Client: The target is immunity protein 21 of a polymorphic toxin system, or possibly one domain of it. Its site is a set of strands and flanking loops, mixing hydrophobic and aromatic side chains with many acidic ones.

The target sequence is MIRVYTPVGHAVVVWRGEPNEAAGRHFIEWTVGEDILWGVNTRPALLAEPGVWEEAGRVVLRGRLELVEEPVAVLAVGDSQVLLEVGSPPPPDNIDGTWVEISLAVETVELYPYSL

The starting 77-residue minibinder is MLKSVREIRREVHREAIENGQSLQYLKAFPGFFESGVPDEEVNPEDLRPSPEQVEESRKWLKIVTGEIVKRVREQRQ

A model of the two together, with the target as the first chain:
């Protein structure tokens, strides 16, 4: 577990790089190990702005949701993109392109560093 | 025996590595962080990607999601 800092907030997540290389600036891939479930872990956002924070021991991501094609979705969190899988119940079609909040168990949010 | 998006994504990633394209695929989903630094020393503007990095990541995102969608469709047939 590490604390990741991004342009739009910070939270505790799982680091999948080398433990001694976690410090410093990285280009990373966000991966989410659980499906988004409308009305369970995914809800409409009250603010139209990107965010990363913690709530009740969970990671919360706020961004614009693109429903690419069931079961594939992408959440735009500022300049970052997070690939998601849609579960049941799925977001309604009218949610496409709108701001949502997704609440995730910390252990399912994993960051993989890139080498540039 | 339907594969999840995560399983298909791992397959796409593995194939990109085998084809010598792993760096291009890894850029598809950029993010930034800095750890081990006290909060008062973190400047969010220092964490922002360049416009070029953002455009490259969006390009690869389209390629990767397109391939995943294609494979999901194929396994449903």
């Amino acid at each position: 577990m590490i604390r990741v800092y991004t342009p739009v907030g910070h939270a505790v997540v799982v680091w999948r790089g080398e433990p001694n290389e976690a410090a410093g600036r990285h280009f990373i891939e966000w991966t989410v190990g659980e499906d988004i479930l409308w009305g369970v872990n995914t809800r409409p956002a009250l603010l139209a702005e990107p965010g990363v924070w913690e709530e009740a021991g969970r990671v919360v991501l706020r961004g614009r949701l693109e429903l690419v094609e069931e079961p594939v979705a992408v959440l735009a969190v500022g300049d970052s993109q997070v690939l998601l899988e849609v579960g049941s119940p799925p977001p309604p079609d009218n949610i496409d392109g709108t701001w949502v909040e997704i609440s995730l168990a910390v252990e399912t949010v994993e960051l993989y560093p890139y080498s540039l | 025996m339907l594969k999840s998006v995560r399983e298909i994504r791992r397959e796409v990633h593995r194939e990109a590595i085998e084809n010598g394209q792993s760096l291009q695929y890894l850029k598809a989903f950029p993010g930034f962080f800095e750890s081990g630094v006290p909060d008062e020393e973190v400047n969010p503007e220092d964490l922002r990607p360049s416009p070029e990095q953002v455009e490259e990541s969006r390009k690869w995102l389209k390629i990767v999601t397109g391939e995943i969608v294609k494979r999901v469709r194929e396994q449903r047939q």

How do they meet?

Consultant: The binder's helices 1 and 3 cover the area around target P71, V72 and L83, while helix 2 reaches target Y114. A short binder strand pairs with the target strand carrying H26, and the following loop runs past target Y5, P7 and D79. All structures and binding effects here are computed, not measured, and may be mistaken. Each step is compared with the parent, meaning the best design so far.

Client: What does the binder mutation R73G, in helix 3, do?

Consultant: Predicted affinity stays about the same, so the parent stands. The arginine forms a salt bridge with target E69, whereas glycine has no steady partner. Binder I68 also gains contact with target L83. Either the bridge is worth little or that new packing offsets its loss.

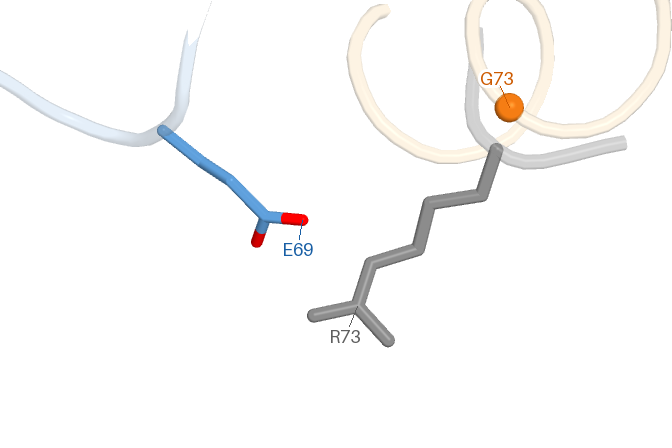
R73G beside target E69, with the old side chain gray, the new one orange and target residues blue. Dashes in these pictures mark polar contacts in a single prediction; a bond that most other predictions lack is treated as absent in the text.

Client: What about V5K, in helix 1?

Consultant: Predicted affinity falls, and valine stays. It nestles against target P71, L83 and E85, with a backbone hydrogen bond to E85. Lysine gains a salt bridge to target E70, but loses L83 and the hydrogen bond, and the binder sits differently. A compact hydrophobic side chain seems to suit this spot better than a long charged one, despite the acids nearby.

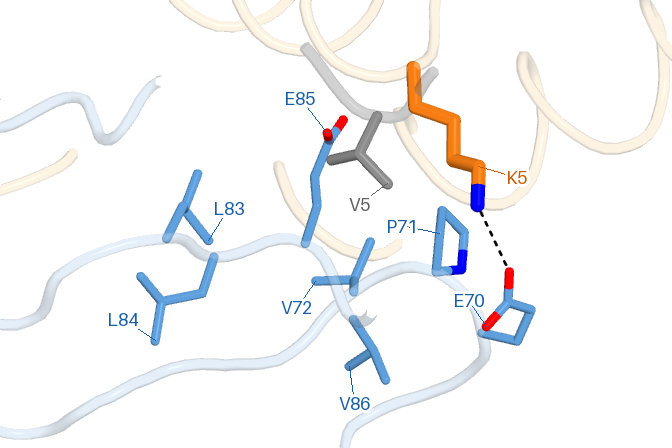
V5K with target E70, P71, L83 and E85.

Client: And R9L, a turn further along?

Consultant: There is no real change in predicted affinity, and the mutation is left behind. Leucine gives up arginine's salt bridge to target E29 but still lies against E29 and L83. Elsewhere, binder R6 pairs with target E110 while binder V5 loses target P71. The positive charge at position 9 appears dispensable.

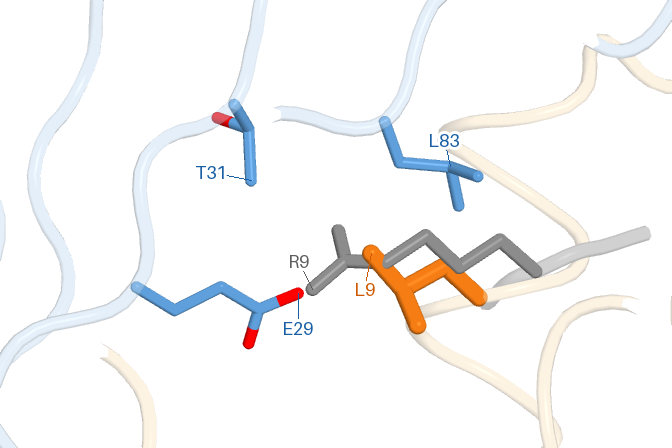
R9L with target E29, T31 and L83.

Client: How does S35L fare, in the loop after the binder's strand?

Consultant: Predicted affinity holds level, so serine remains. Its hydrogen bonds to the backbone of target A22 and A23 give way to leucine packing against target V4, W15 and H26, plus a backbone bond to G24. Other contacts rearrange, and binder G31 loses its backbone bond to target I28. The gains and losses may simply cancel.

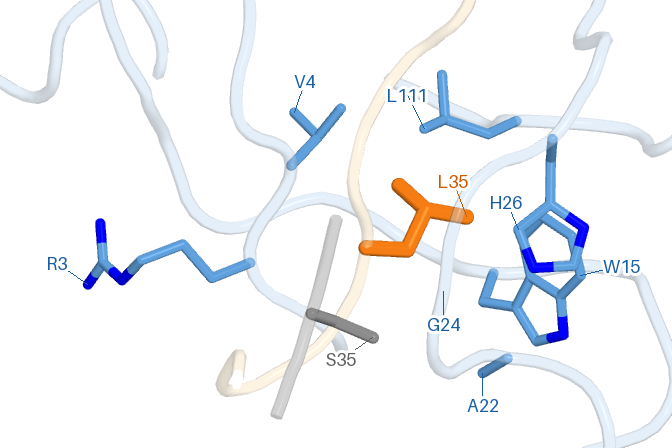
S35L among target V4, W15, A22, G24 and H26.

Client: What happens with R48D, later in that loop?

Consultant: This step lowers predicted affinity and is dropped. Arginine rests against target P7, which aspartate only grazes, and binder F29 and F32 lose target L83 and F27, respectively. Aspartate offers less surface for packing, and its negative charge is plausibly unwelcome near target D79.

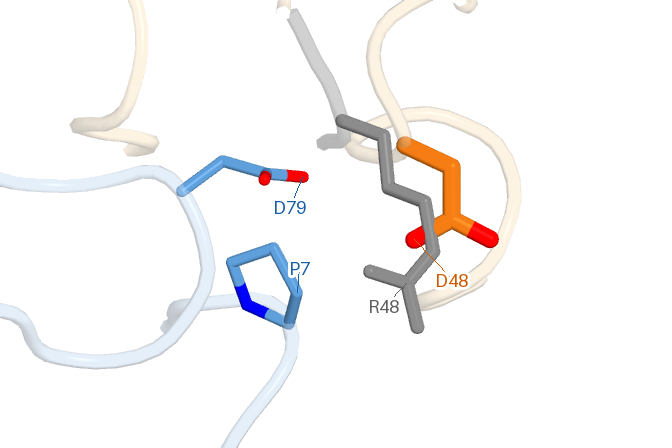
R48D with target P7 and D79.

Client: And F33E, in the strand itself?

Consultant: Predicted affinity is roughly unchanged, and the parent is retained. Phenylalanine contacts a broad patch including target V4, W15 and I28, and its backbone bonds to target H26. Glutamate merely brushes target M1, I2, R3 and V12. The binder shifts and finds other contacts, such as its Y25 against target F27, so the tie probably reflects a different arrangement and says little about charge within the original patch.

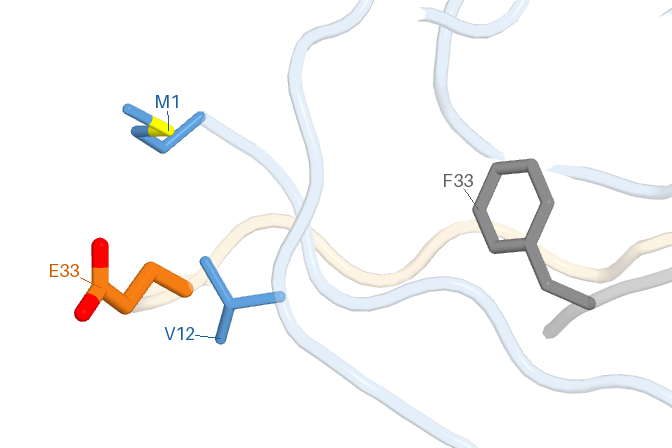
F33E near target M1 and V12, with the old binder laid onto the new pose.

Client: Back in helix 1, what does R9H give?

Consultant: Much the same predicted affinity, so arginine stays. Histidine replaces the salt bridge with a hydrogen bond to target E29 and touches both E29 and L83. Binder E34 and L47 lose target G24 and Y5, respectively, at no evident net cost. As with leucine, keeping some contact with E29 may be enough.

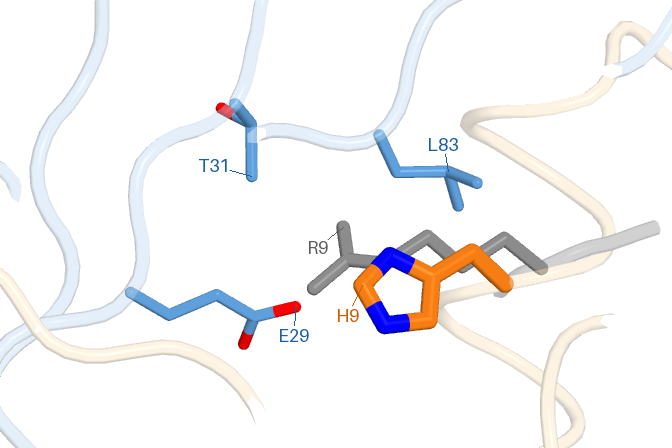
R9H with target E29, T31 and L83.

Client: What about P49T, in the loop leading to helix 3?

Consultant: Predicted affinity hardly moves, and threonine is not adopted. Both residues lie against target D79, and threonine adds a backbone hydrogen bond to it. Replacing proline frees a backbone NH for such bonding, but the added bond brings no clear benefit here.

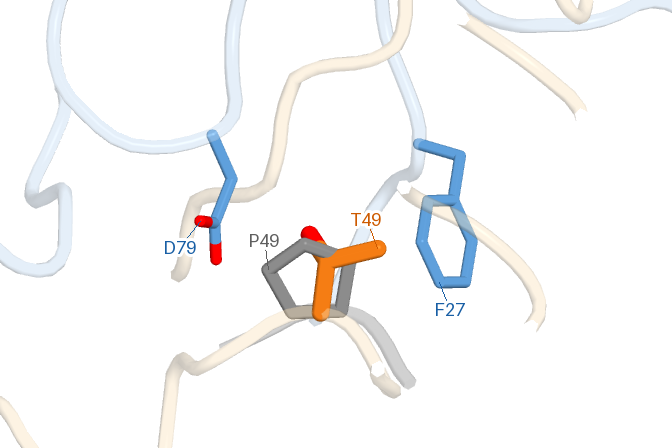
P49T with target F27 and D79.

Client: Does E34D, in the strand, change anything?

Consultant: It leaves predicted affinity about where it is, and the parent carries on. Glutamate sits against target G24, while the shorter aspartate touches target I2 and makes a backbone bond with G24. With the charge preserved, this looks like an even trade.

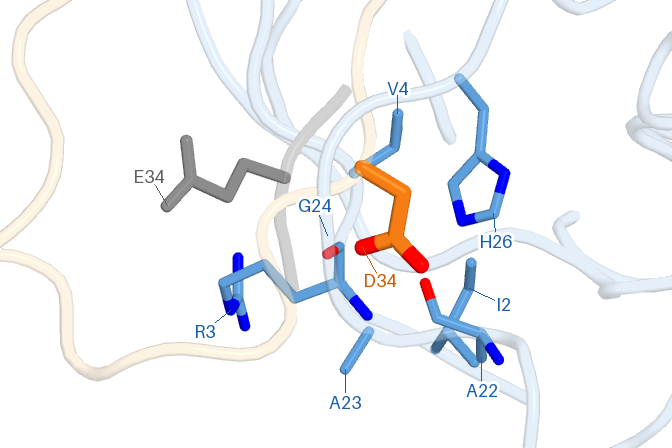
E34D with target I2, G24 and H26.

Client: And K27N, in helix 2?

Consultant: Predicted affinity neither rises nor falls appreciably, so lysine is kept. It only skims target Y114, and asparagine is similarly loose near target I28, E29 and Y114. The binder does shift, its F29 trading target E29 and L83 for V77 and S80. Neither side chain at position 27 seems to contribute much directly.

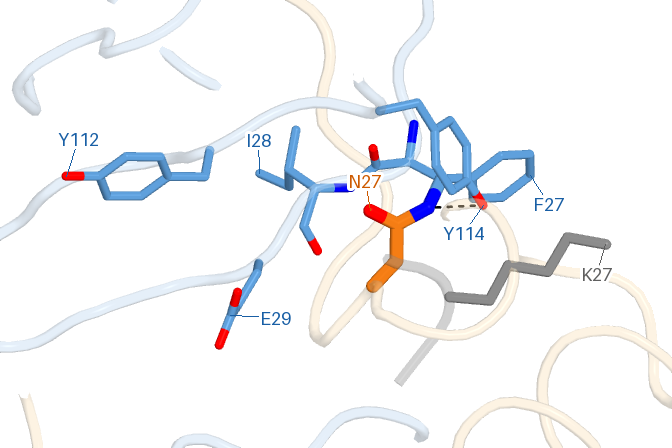
K27N near target I28, E29 and Y114, with the old binder laid onto the new pose.

Client: What does F33V do in the strand?

Consultant: Predicted affinity rises, and this becomes the parent. Valine keeps the backbone bond to target H26 and the contacts with V4 and I28, gives up the rest of phenylalanine's patch, and reaches target L111. Binder I68 also meets target L83. Valine's branched side chain favors strand geometry and may fit more neatly here, which would explain doing better with a smaller footprint.

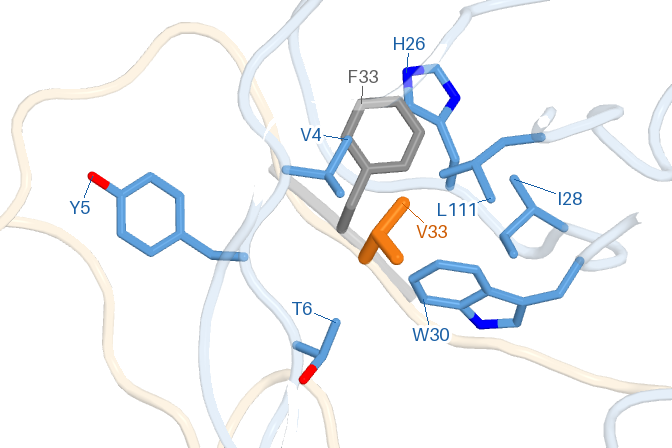
F33V among target V4, H26, I28 and L111.

Client: On that parent, how does R9T in helix 1 fare?

Consultant: It brings a fall in predicted affinity and is discarded. Threonine retains target L83 but loses E29 altogether, and binder V5, R6 and L61 each shed a contact. Arginine, leucine and histidine all reach E29, so reach may matter more than charge, although the leucine and histidine results come from the earlier parent.

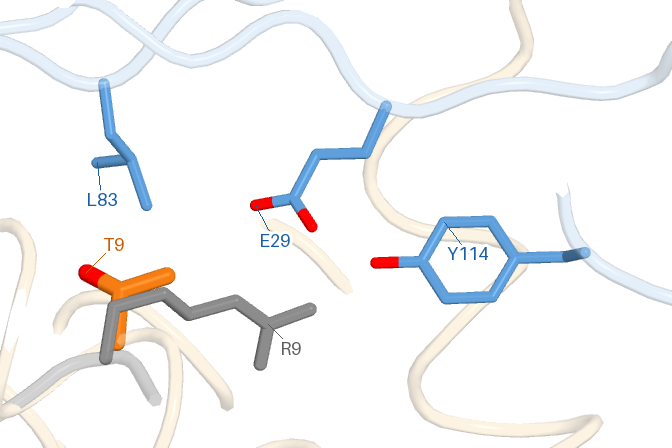
R9T with target E29, L83 and Y114.

Client: And P49L, in the loop before helix 3?

Consultant: Predicted affinity rises sharply, making F33V/P49L the parent. Leucine keeps proline's contact with target D79, adds a backbone hydrogen bond to it and extends to target F27. Binder P30 gains a backbone bond to target S80, and binder F32 settles against target R25 and H26. Threonine makes the D79 bond without benefit on the earlier parent, so leucine's larger hydrophobic side chain, or the adjustment around it, is the likelier cause.

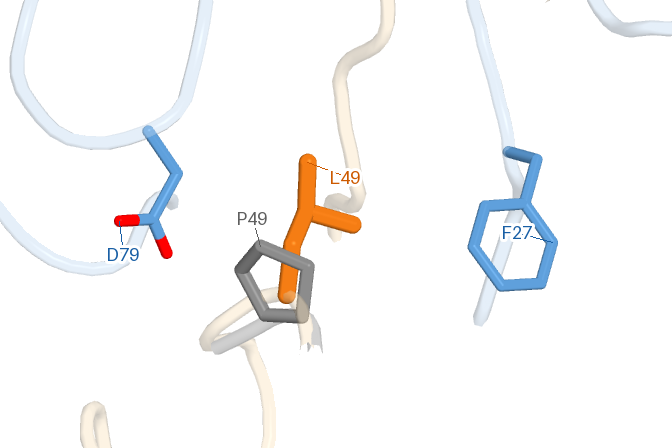
P49L with target F27 and D79.

Client: What about G31K, just before the strand?

Consultant: There is a large fall in predicted affinity, so glycine stays. Its backbone hydrogen bond with target I28 disappears, and lysine makes only glancing contact with target F27, I28 and S80. Its neighbors suffer too: binder F29, P30 and V33 lose target Q81, S80 and L111, respectively. The loop probably needs glycine's small size or its unusual backbone angles to lie this close.

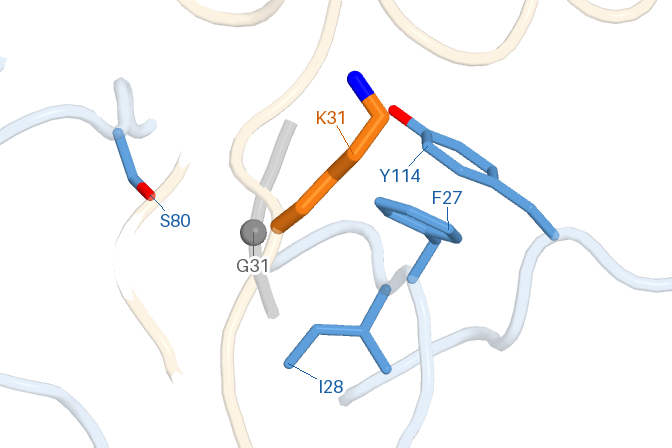
G31K with target F27, I28, S80 and Y114.

Client: How does A28H, at the end of helix 2, turn out?

Consultant: Predicted affinity falls steeply, and alanine is retained. Alanine scarcely meets target Q81, and histidine scarcely meets target E29 and Y114, so the contacts do not explain the result. One guess is that the ring is too bulky where the helix turns into the loop.

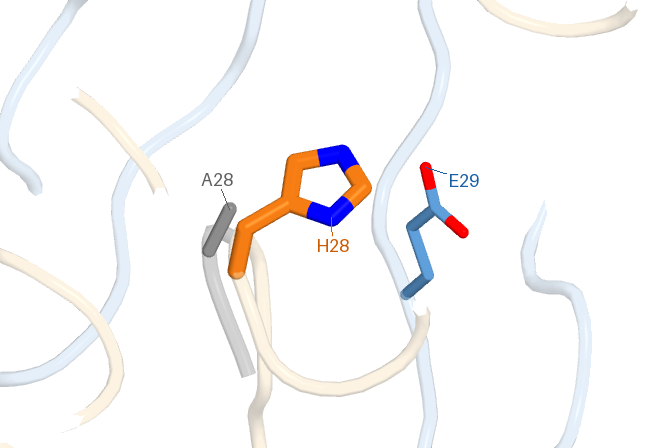
A28H beside target E29.

Client: And L26M, in the same helix?

Consultant: With this step predicted affinity rises, and the mutation joins the parent. Leucine touches target Y114 and bonds to it through the backbone. Methionine loses that bond but spans target F27, Y114 and L116. Binder H13 and Y25 also reach Y114, and Y25 hydrogen bonds to target E29, although binder L49 loses target F27 and binder F32 loses target R25 and H26. A longer, flexible hydrophobic chain plausibly fits this aromatic patch better.

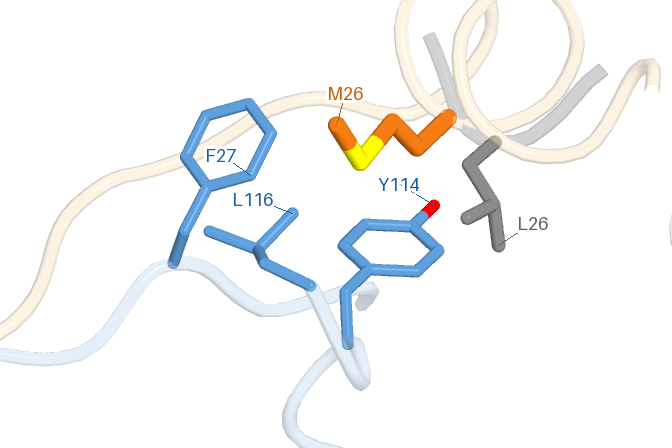
L26M with target F27, Y114 and L116.

Client: What does R76K, near the end of helix 3, do?

Consultant: Predicted affinity is essentially flat, so the parent stands. In this parent, arginine leans on target P71, whereas lysine hardly reaches target E70 or P71. Binder H13 also loses target Y114. Neither lost contact appears to carry much weight.

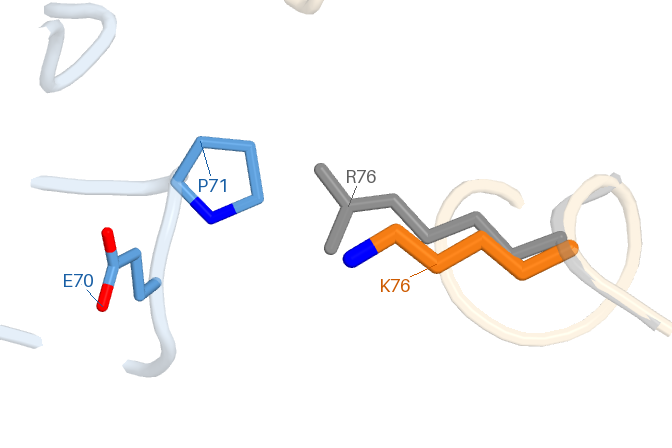
R76K with target E70 and P71.

Client: Which design comes out best overall?

Consultant: L26M/F33V/P49L, with predicted affinity far above the start and a confidently modelled interface.

Its sequence is MLKSVREIRREVHREAIENGQSLQYMKAFPGFVESGVPDEEVNPEDLRLSPEQVEESRKWLKIVTGEIVKRVREQRQ

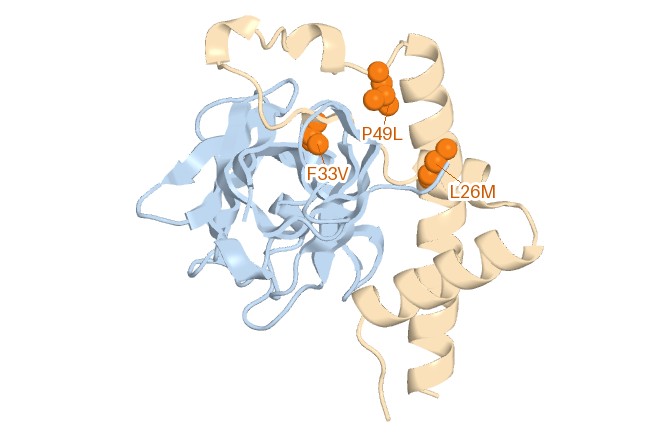
The final complex, with the target pale blue, the binder pale orange and the L26M/F33V/P49L side chains as orange spheres.

Client: So what does this target want from a binder?

Consultant: The predictions favor backbone pairing with target H26 and I28, supported by well-sized hydrophobic side chains. On the binder, that means glycine at 31 and valine at 33, facing target I28 and L111. Methionine is favored at 26, across target F27, Y114 and L116, and leucine at 49, beside target D79. Helix 1 does well with valine at 5, against target P71 and L83, and a residue at 9 long enough to reach target E29. Arginine suits 48, where it touches target P7 and, in the final model, forms a salt bridge with D79.

Binder positions 27, 34, 35, 73 and 76 tolerate the one substitution each receives, without gain. The predictions argue against lysine at 5, threonine at 9, aspartate at 48 and, most strongly, histidine at 28 or lysine at 31, where the approach to the binder's strand seems to need small residues.